The target is an SDR family oxidoreductase from Actinomycetes, possibly just one domain of it.

Target sequence: MTKQLAAEGAPHGLRVNAVSPGMIRTAATKGNLLAPDHPMRSIAGSIPLGRIGAPEEVAKCALFLASDEASYVTGANLMVDGGWSAVLPG

Starting binder: MKLKIISDNFLAEKYGSDEIKVILKEALSSDDSGVLVYRHKNEVNAVFFRNKILTELNFEADSEETADEIMKAIIEEAEKNGYKVIEIN

In silico complex, binder last:
């Protein structure tokens, strides 16, 4: 879908990209991650970067894709997941 | 006319709202910089527009709380970068 929309929009000066966030911190999980036996610490260990991400890290990637610095990027799906999808099945 | 391709697939599936279509039509006809942000349950959508460039951001969070946090961060970062933020109720 993203690739098809990007191809259709390109002649009109429209870029179409997506961002796929991984595990992202919230106020509720932020406090819980400090506990030694919290289940989210186990999930973070499965992520190659060793932690879950901050909402700001997703937002900054989105702003990059919207900017002129990404002017040649269309039809992409950017994984913002600390490497998690690289170690999942496939 | 260019909005026709995107509005048929994007807008109709997401909201069916004439308000969103009008906003995107105006954005594509101007040099303004902005972002249209809306959410449905765990799904967050942000449509950035700048110099007639449209960038769609779509993700599904694992909870409404996570979706709220990502949406707030997108709004804050966009404002820091000079984007006009348009929220849809």
């Amino acid at each position: 879908m993203t690739k098809q929309l990007a191809a259709e929009g390109a002649p009109h000066g429209l870029r179409v990209n997506a961002v796929s966030p991984g595990m992202i911190r919230t106020a509720a999980t932020k406090g819980n991650l400090l506990a030694p036996d919290h289940p989210m610490r186990s999930i973070a260990g499965s992520i190659p970067l060793g932690r879950i991400g901050a909402p700001e890290e997703v937002a900054k990637c989105a702003l990059f894709l919207a900017s002129d610095e990404a002017s040649y990027v269309t039809g992409a799906n950017l994984m913002v997941d600390g490497g998690w999808s690289a170690v999942l099945p496939g | 006319m260019k909005l026709k391709i995107i509005s048929d697939n994007f807008l109709a599936e997401k909201y069916g709202s004439d308000e969103i279509k009008v906003i995107l039509k105006e954005a594509l006809s101007s040099d303004d910089s902005g972002v249209l942000v809306y959410r449905h349950k765990n799904e967050v959508n942000a449509v950035f527009f700048r110099n007639k460039i449209l960038t769609e951001l779509n993700f599904e969070a694992d909870s409404e709380e996570t979706a709220d946090e990502i949406m707030k961060a997108i709004i804050e970062e966009a404002e820091k970068n000079g984007y006009k933020v348009i929220e849809i109720n």

All structures and binding outcomes here were computed, with no affinity measurements behind them.

## Variant 1: M1S

The binder mutation M1S was predicted to be beneficial. Neither the methionine nor the smaller, polar serine kept a steady contact with the target from this terminal position, so the contacts did not explain the gain. The M1S design became the incumbent.

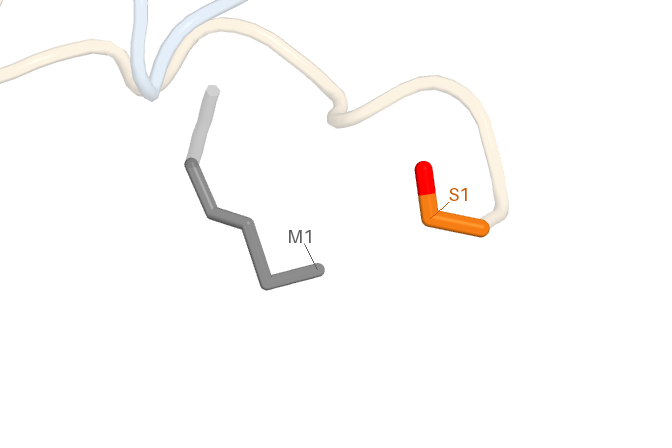
M1S, with the old binder laid onto the new pose, the old side chain gray and the new one orange; target residues, blue in close-ups, are too distant to be drawn here. Dashes in these pictures mark polar contacts in a single prediction; the description keeps to bonds found in a majority of the models.

## Variant 2: I6V and F48G

Together, I6V and F48G came out far behind the incumbent in the prediction. Valine preserved position 6's contact with target H12. F48, on the binder's second strand, had rested against L63 and A66 of a target helix, whereas glycine only grazed A66. Binder N58 also lost its backbone hydrogen bonds to target N17 and V19. Removing a large hydrophobic ring was a plausible cause, though I6V may have contributed.

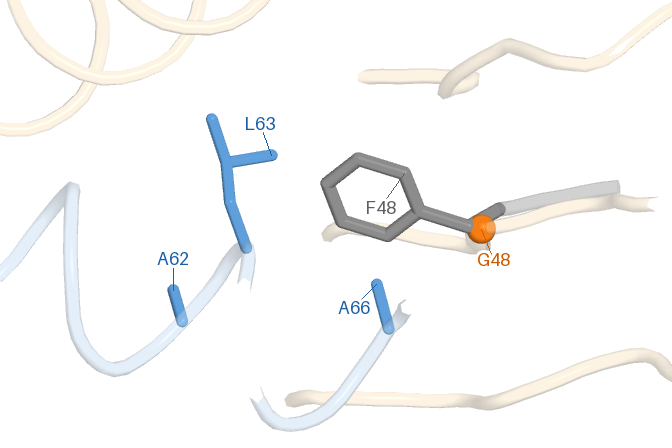
F48G with target A62, L63 and A66.

## Variant 3: R50F

R50F was predicted to weaken binding. The arginine, also on the second strand, had lightly brushed target S67 and D68, and phenylalanine brushed only D68. Such faint contacts explained little, although a positive side chain might suit the neighborhood of an aspartate better than a nonpolar ring.

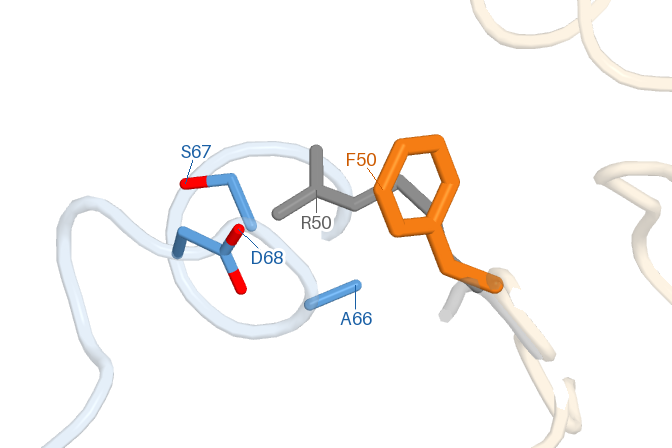
R50F with target A66, S67 and D68.

## Variant 4: F48V

On its own, F48V came out behind in the prediction. Valine still reached target A66 but lost L63, as did binder N81. Valine is hydrophobic and well suited to strands, so the result suggested that this position also needed the size of phenylalanine to cover the target helix well.

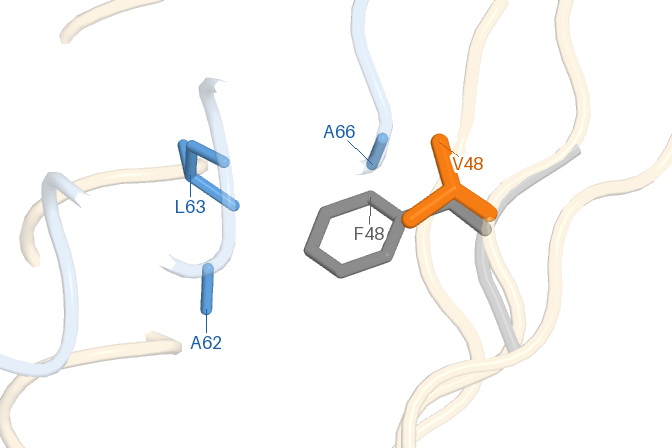
F48V with target A62, L63 and A66.

## Variant 5: Y15R and E77D

The pair Y15R and E77D was predicted to be deleterious. In a binder loop, Y15 had skimmed target L14, while arginine found no steady partner. E77, on the binder's third helix, had lain against target A59, K60 and L63, but aspartate reached only L63. Because the charge was unchanged there, the shorter reach may have mattered, though the effects of the two mutations could not be separated.

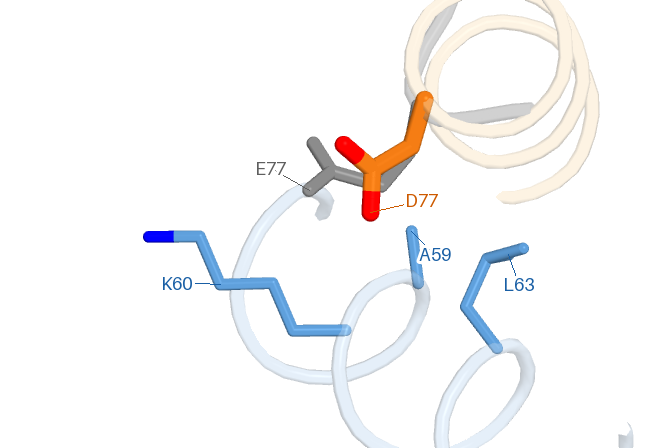
E77D with target A59, K60 and L63.

## Variant 6: T55I and A73Q

Combining T55I with A73Q was predicted to weaken binding greatly. T55, on the binder's third strand, had hydrogen-bonded to target R15 and touched A66. Isoleucine added contacts with target N17 and L65 but, having no hydroxyl, gave up that bond. Backbone bonds from binder L54 to target G13 and binder E56 to target R15 disappeared too.

On the third helix, Q73 kept alanine's contact with target P55 and also reached target E56. Either mutation could have been responsible, but the added contacts evidently did not compensate.

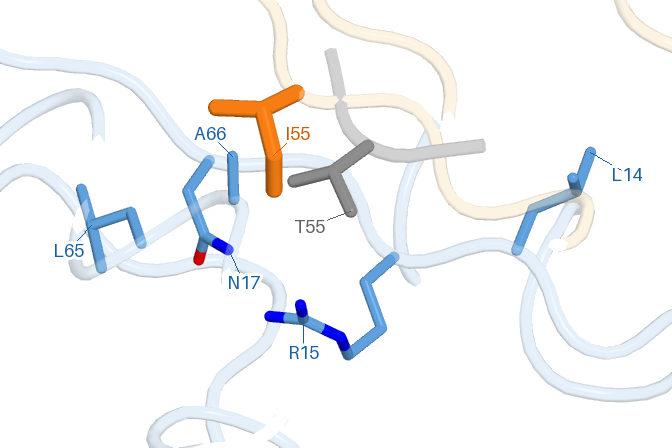
T55I with target L14, R15, N17, L65 and A66.

## Variant 7: E60A and T66I

E60A with T66I was predicted to be about neutral. Alanine at the binder's position 60 stayed as marginal to target V19 and P21 as glutamate had been. On the third helix, isoleucine turned threonine's faint contact with target I24 and T26 into firmer packing against I24. However, binder E65 lost its hydrogen bond to the backbone of target A28, so gains and losses may have canceled. The incumbent stayed.

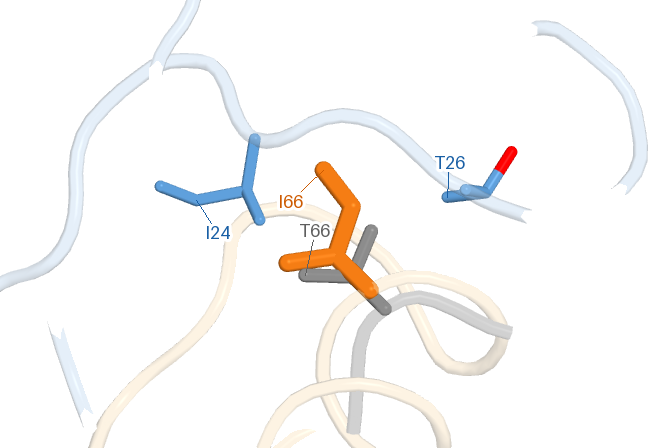
T66I with target I24 and T26.

## Variant 8: E69K

The charge reversal E69K came out behind in the prediction. On the third helix, glutamate had contacted target T26 and P55, and lysine retained only P55. Further away, binder N58 lost its backbone bond to target N17, and binder F59 moved from target V58 and A62 to P21. Glutamate may have helped seat the helix against the target loop, though no salt bridge was seen to explain a charge preference.

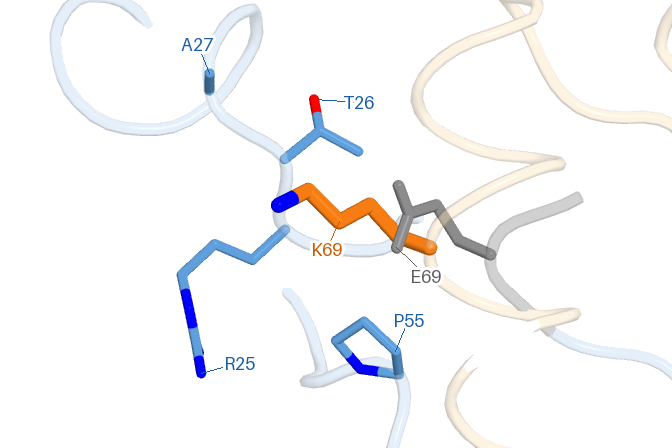
E69K with target R25, T26, A27 and P55.

## Variant 9: A78V

A78V was predicted to be strongly deleterious. Both alanine and valine made only glancing contact with target L63, but binder F48 lost its hold on that same leucine. The branched valine, less comfortable in a helix than alanine, may have crowded the binder's own packing and displaced a more useful contact.

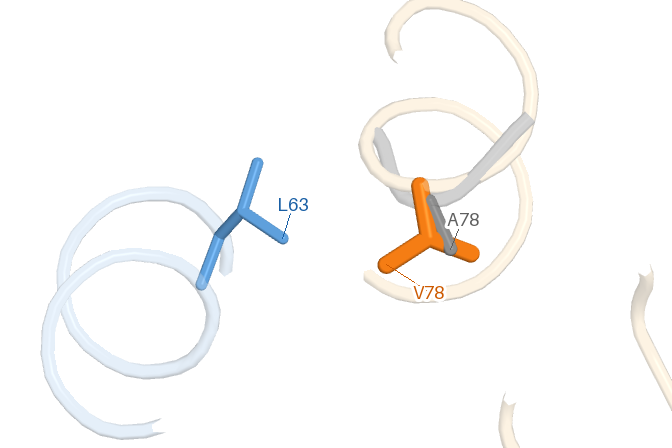
A78V with target L63.

## Variant 10: R50M and I70A

The prediction put R50M with I70A far behind the incumbent. Methionine settled against target S67, which arginine had only brushed. On the third helix, I70 had covered target P21, whereas alanine merely grazed I24, and neighboring binder E69 lost target P55. Shortening I70 probably left a hydrophobic gap, but R50F had already fared poorly alone, so losing the arginine could have shared the blame.

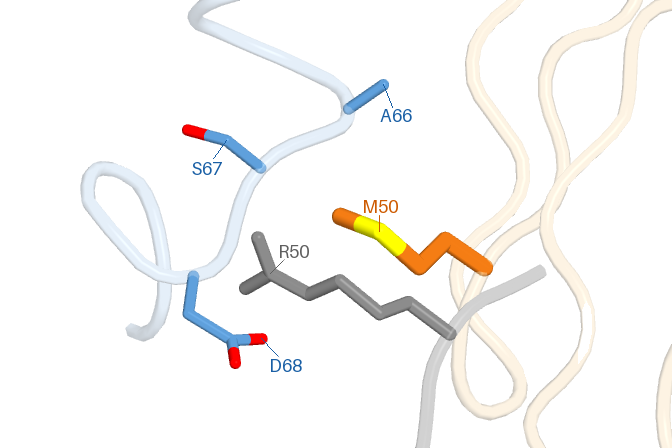
R50M with target A66, S67 and D68.

## Variant 11: T66K

T66K was predicted to weaken binding. Lysine leaned on target T26 more firmly than threonine had, but no longer touched I24. Meanwhile, backbone bonds from binder L54 to target G13 and binder N58 to target N17 were lost. Given that isoleucine had been tolerated alongside E60A, a compact, uncharged residue seemed a better match for this spot beside target I24.

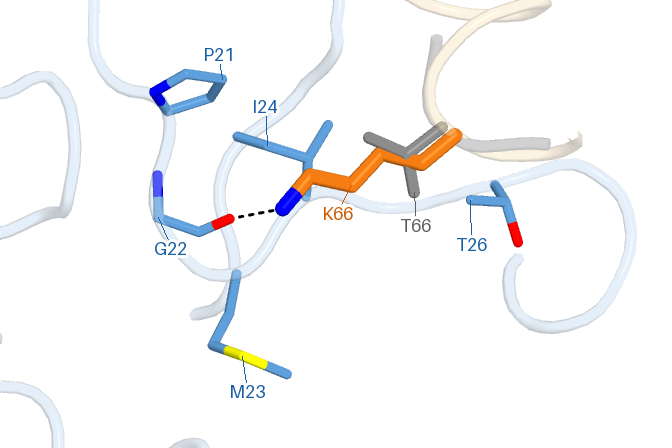
T66K with target P21, G22, M23, I24 and T26.

## Variant 12: F10S and F48V

A large loss in binding was predicted for F10S with F48V. From a binder loop, F10 had nestled against target G9, H12 and L14, while serine only skimmed target M1. The pose shifted, and binder T55 lost its hydrogen bond to target R15. V48 reached both target L63 and A66 this time, so retaining those contacts was not sufficient. Since F48V alone had cost less, the ring at position 10 probably helped hold the binder in place.

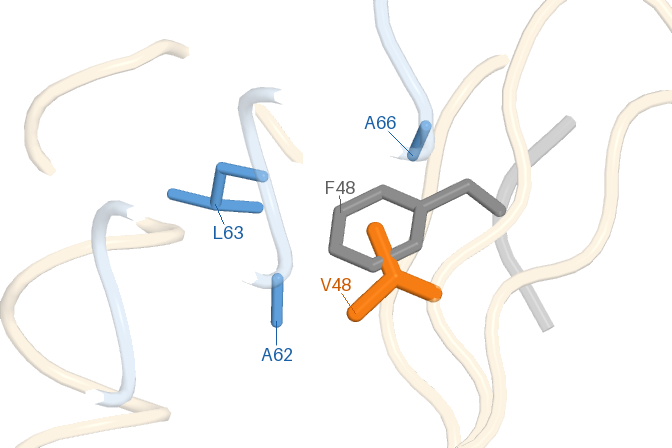
F48V with target A62, L63 and A66.

## Variant 13: E60F and A78W

E60F together with A78W came out far behind in the prediction. Both larger side chains gained contacts. F60 met target A18 and formed a backbone bond with V19, which glutamate had scarcely touched, and W78 extended to target A62 and L63. Yet binder F48 lost target L63, and binder L54 lost target L14. The F48 loss echoed A78V and again suggested crowding at position 78, although E60F's share was unknown.

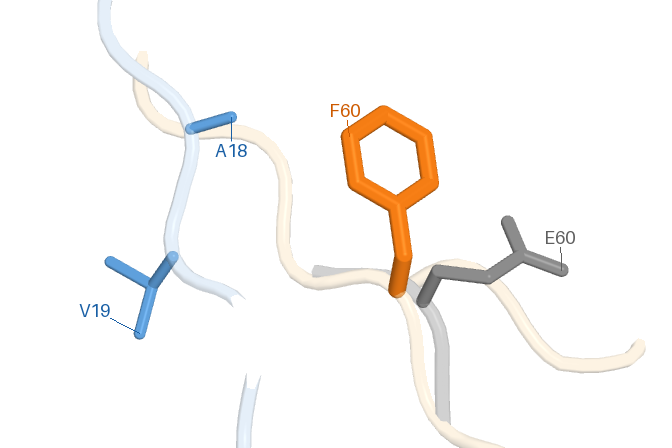
E60F with target A18 and V19.

## Variant 14: F59R

F59R was predicted to be highly deleterious. From the third strand, phenylalanine had filled a hydrophobic patch formed by target V19, V58 and A62. Arginine left that patch, lying against target P21 and hydrogen-bonding to its backbone, while binder T55 lost its bond to target R15. A charged group was probably a poor fit for this nonpolar surface, even with a new hydrogen bond.

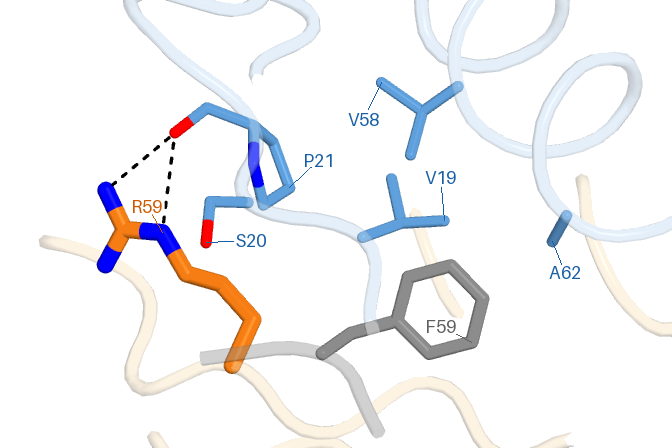
F59R with target V19, S20, P21, V58 and A62.

## Variant 15: L54F and A73S

Binding was predicted to weaken with L54F and A73S. On the third strand, phenylalanine kept leucine's contact with target L14 and its backbone bond to R15, but lost the one to G13. Serine touched target P55 just as alanine had. The ring may have disturbed the strand pairing, or the polar serine may have suited the proline less well. The G13 bond had vanished in several unrelated variants, making it weak evidence against L54F in particular.

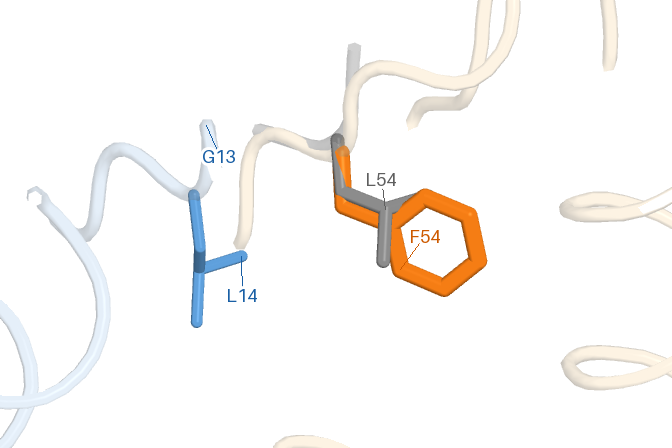
L54F with target G13 and L14.

## Variant 16: E56T

E56T came out behind the incumbent in the prediction. Threonine preserved this third-strand position's backbone bonds to target R15 and N17 but lost glutamate's contact with V16. Nearby, binder N58 lost its bond to target N17, and binder F59 slid from target V58 and A62 toward P21. The short, branched side chain may have subtly altered how the strands paired.

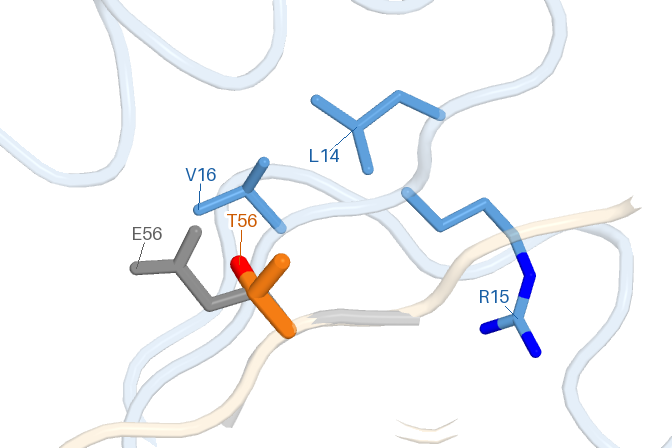
E56T with target L14, R15 and V16.

## Variant 17: E56K and F59I

E56K with F59I was predicted to strengthen binding. Lysine kept the backbone bonds to target R15 and N17. Like threonine, it lost V16, so that contact was evidently dispensable. Isoleucine stayed on target V19 and exchanged V58 and A62 for P21, while binder I70 and I74 picked up target V58 and A62, respectively. Binder L54 lost its contact with target L14.

Unlike arginine, isoleucine kept position 59 hydrophobic, and its smaller size may have let the third helix settle closer. Neither mutation was tested alone, so the credit belonged to the pair, which was carried forward.

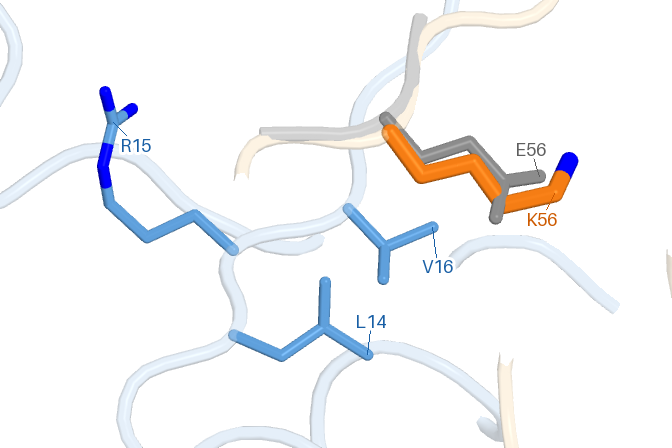
E56K with target L14, R15 and V16.

## What the target wanted

The best design overall carried M1S, E56K and F59I. It came out far ahead of the starting binder in the prediction, with a confidently modeled interface.

Final binder: SKLKIISDNFLAEKYGSDEIKVILKEALSSDDSGVLVYRHKNEVNAVFFRNKILTKLNIEADSEETADEIMKAIIEEAEKNGYKVIEIN

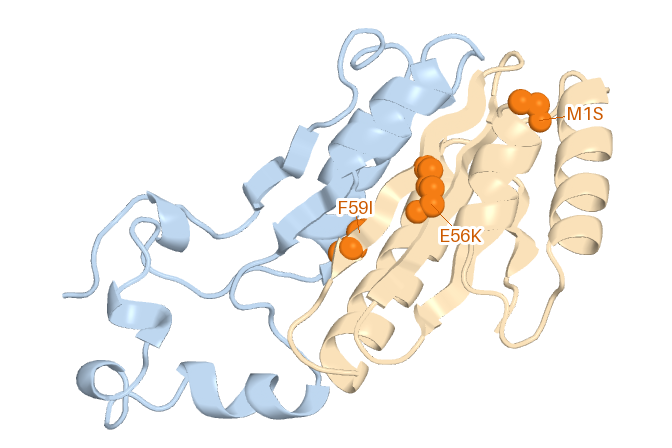
The final complex, with the target pale blue, the binder pale orange and the side chains that differ from the start as orange spheres.

The predictions favored a binder strand paired edge to edge with the target, with binder L54, K56 and N58 making backbone hydrogen bonds along target G13, R15, N17 and V19. Within that strand, they favored threonine at 55 for its bond to target R15, and hydrophobic residues at 57 and 59. L57 covered target A62 and L65, and I59 covered V19 and P21. At 56, long side chains of either charge appeared in good designs.

Around this strand, the predictions favored nonpolar cover: a large ring at binder 48 for target L63 and A66, and isoleucines at 70 and 74 for target P21, V58, A59 and A62. The better designs also kept E69 against target T26 and P55, and E77 against A59, K60 and L63. They retained R50 and F10 as well, although in the final model it was binder K2, I5 and I6 that covered target L14.

The changes to avoid, by these predictions, were shrinking binder F48, enlarging A78, putting arginine at 59 or lysine at 66 or 69, and introducing phenylalanine at 50 or threonine at 56. Evidence against shortening F10, I70 or E77, or replacing L54, T55 or A73, came only from paired mutations and was less certain. Extra contacts at a mutated position often failed to improve predicted binding when the strand pairing or hydrophobic packing around it suffered.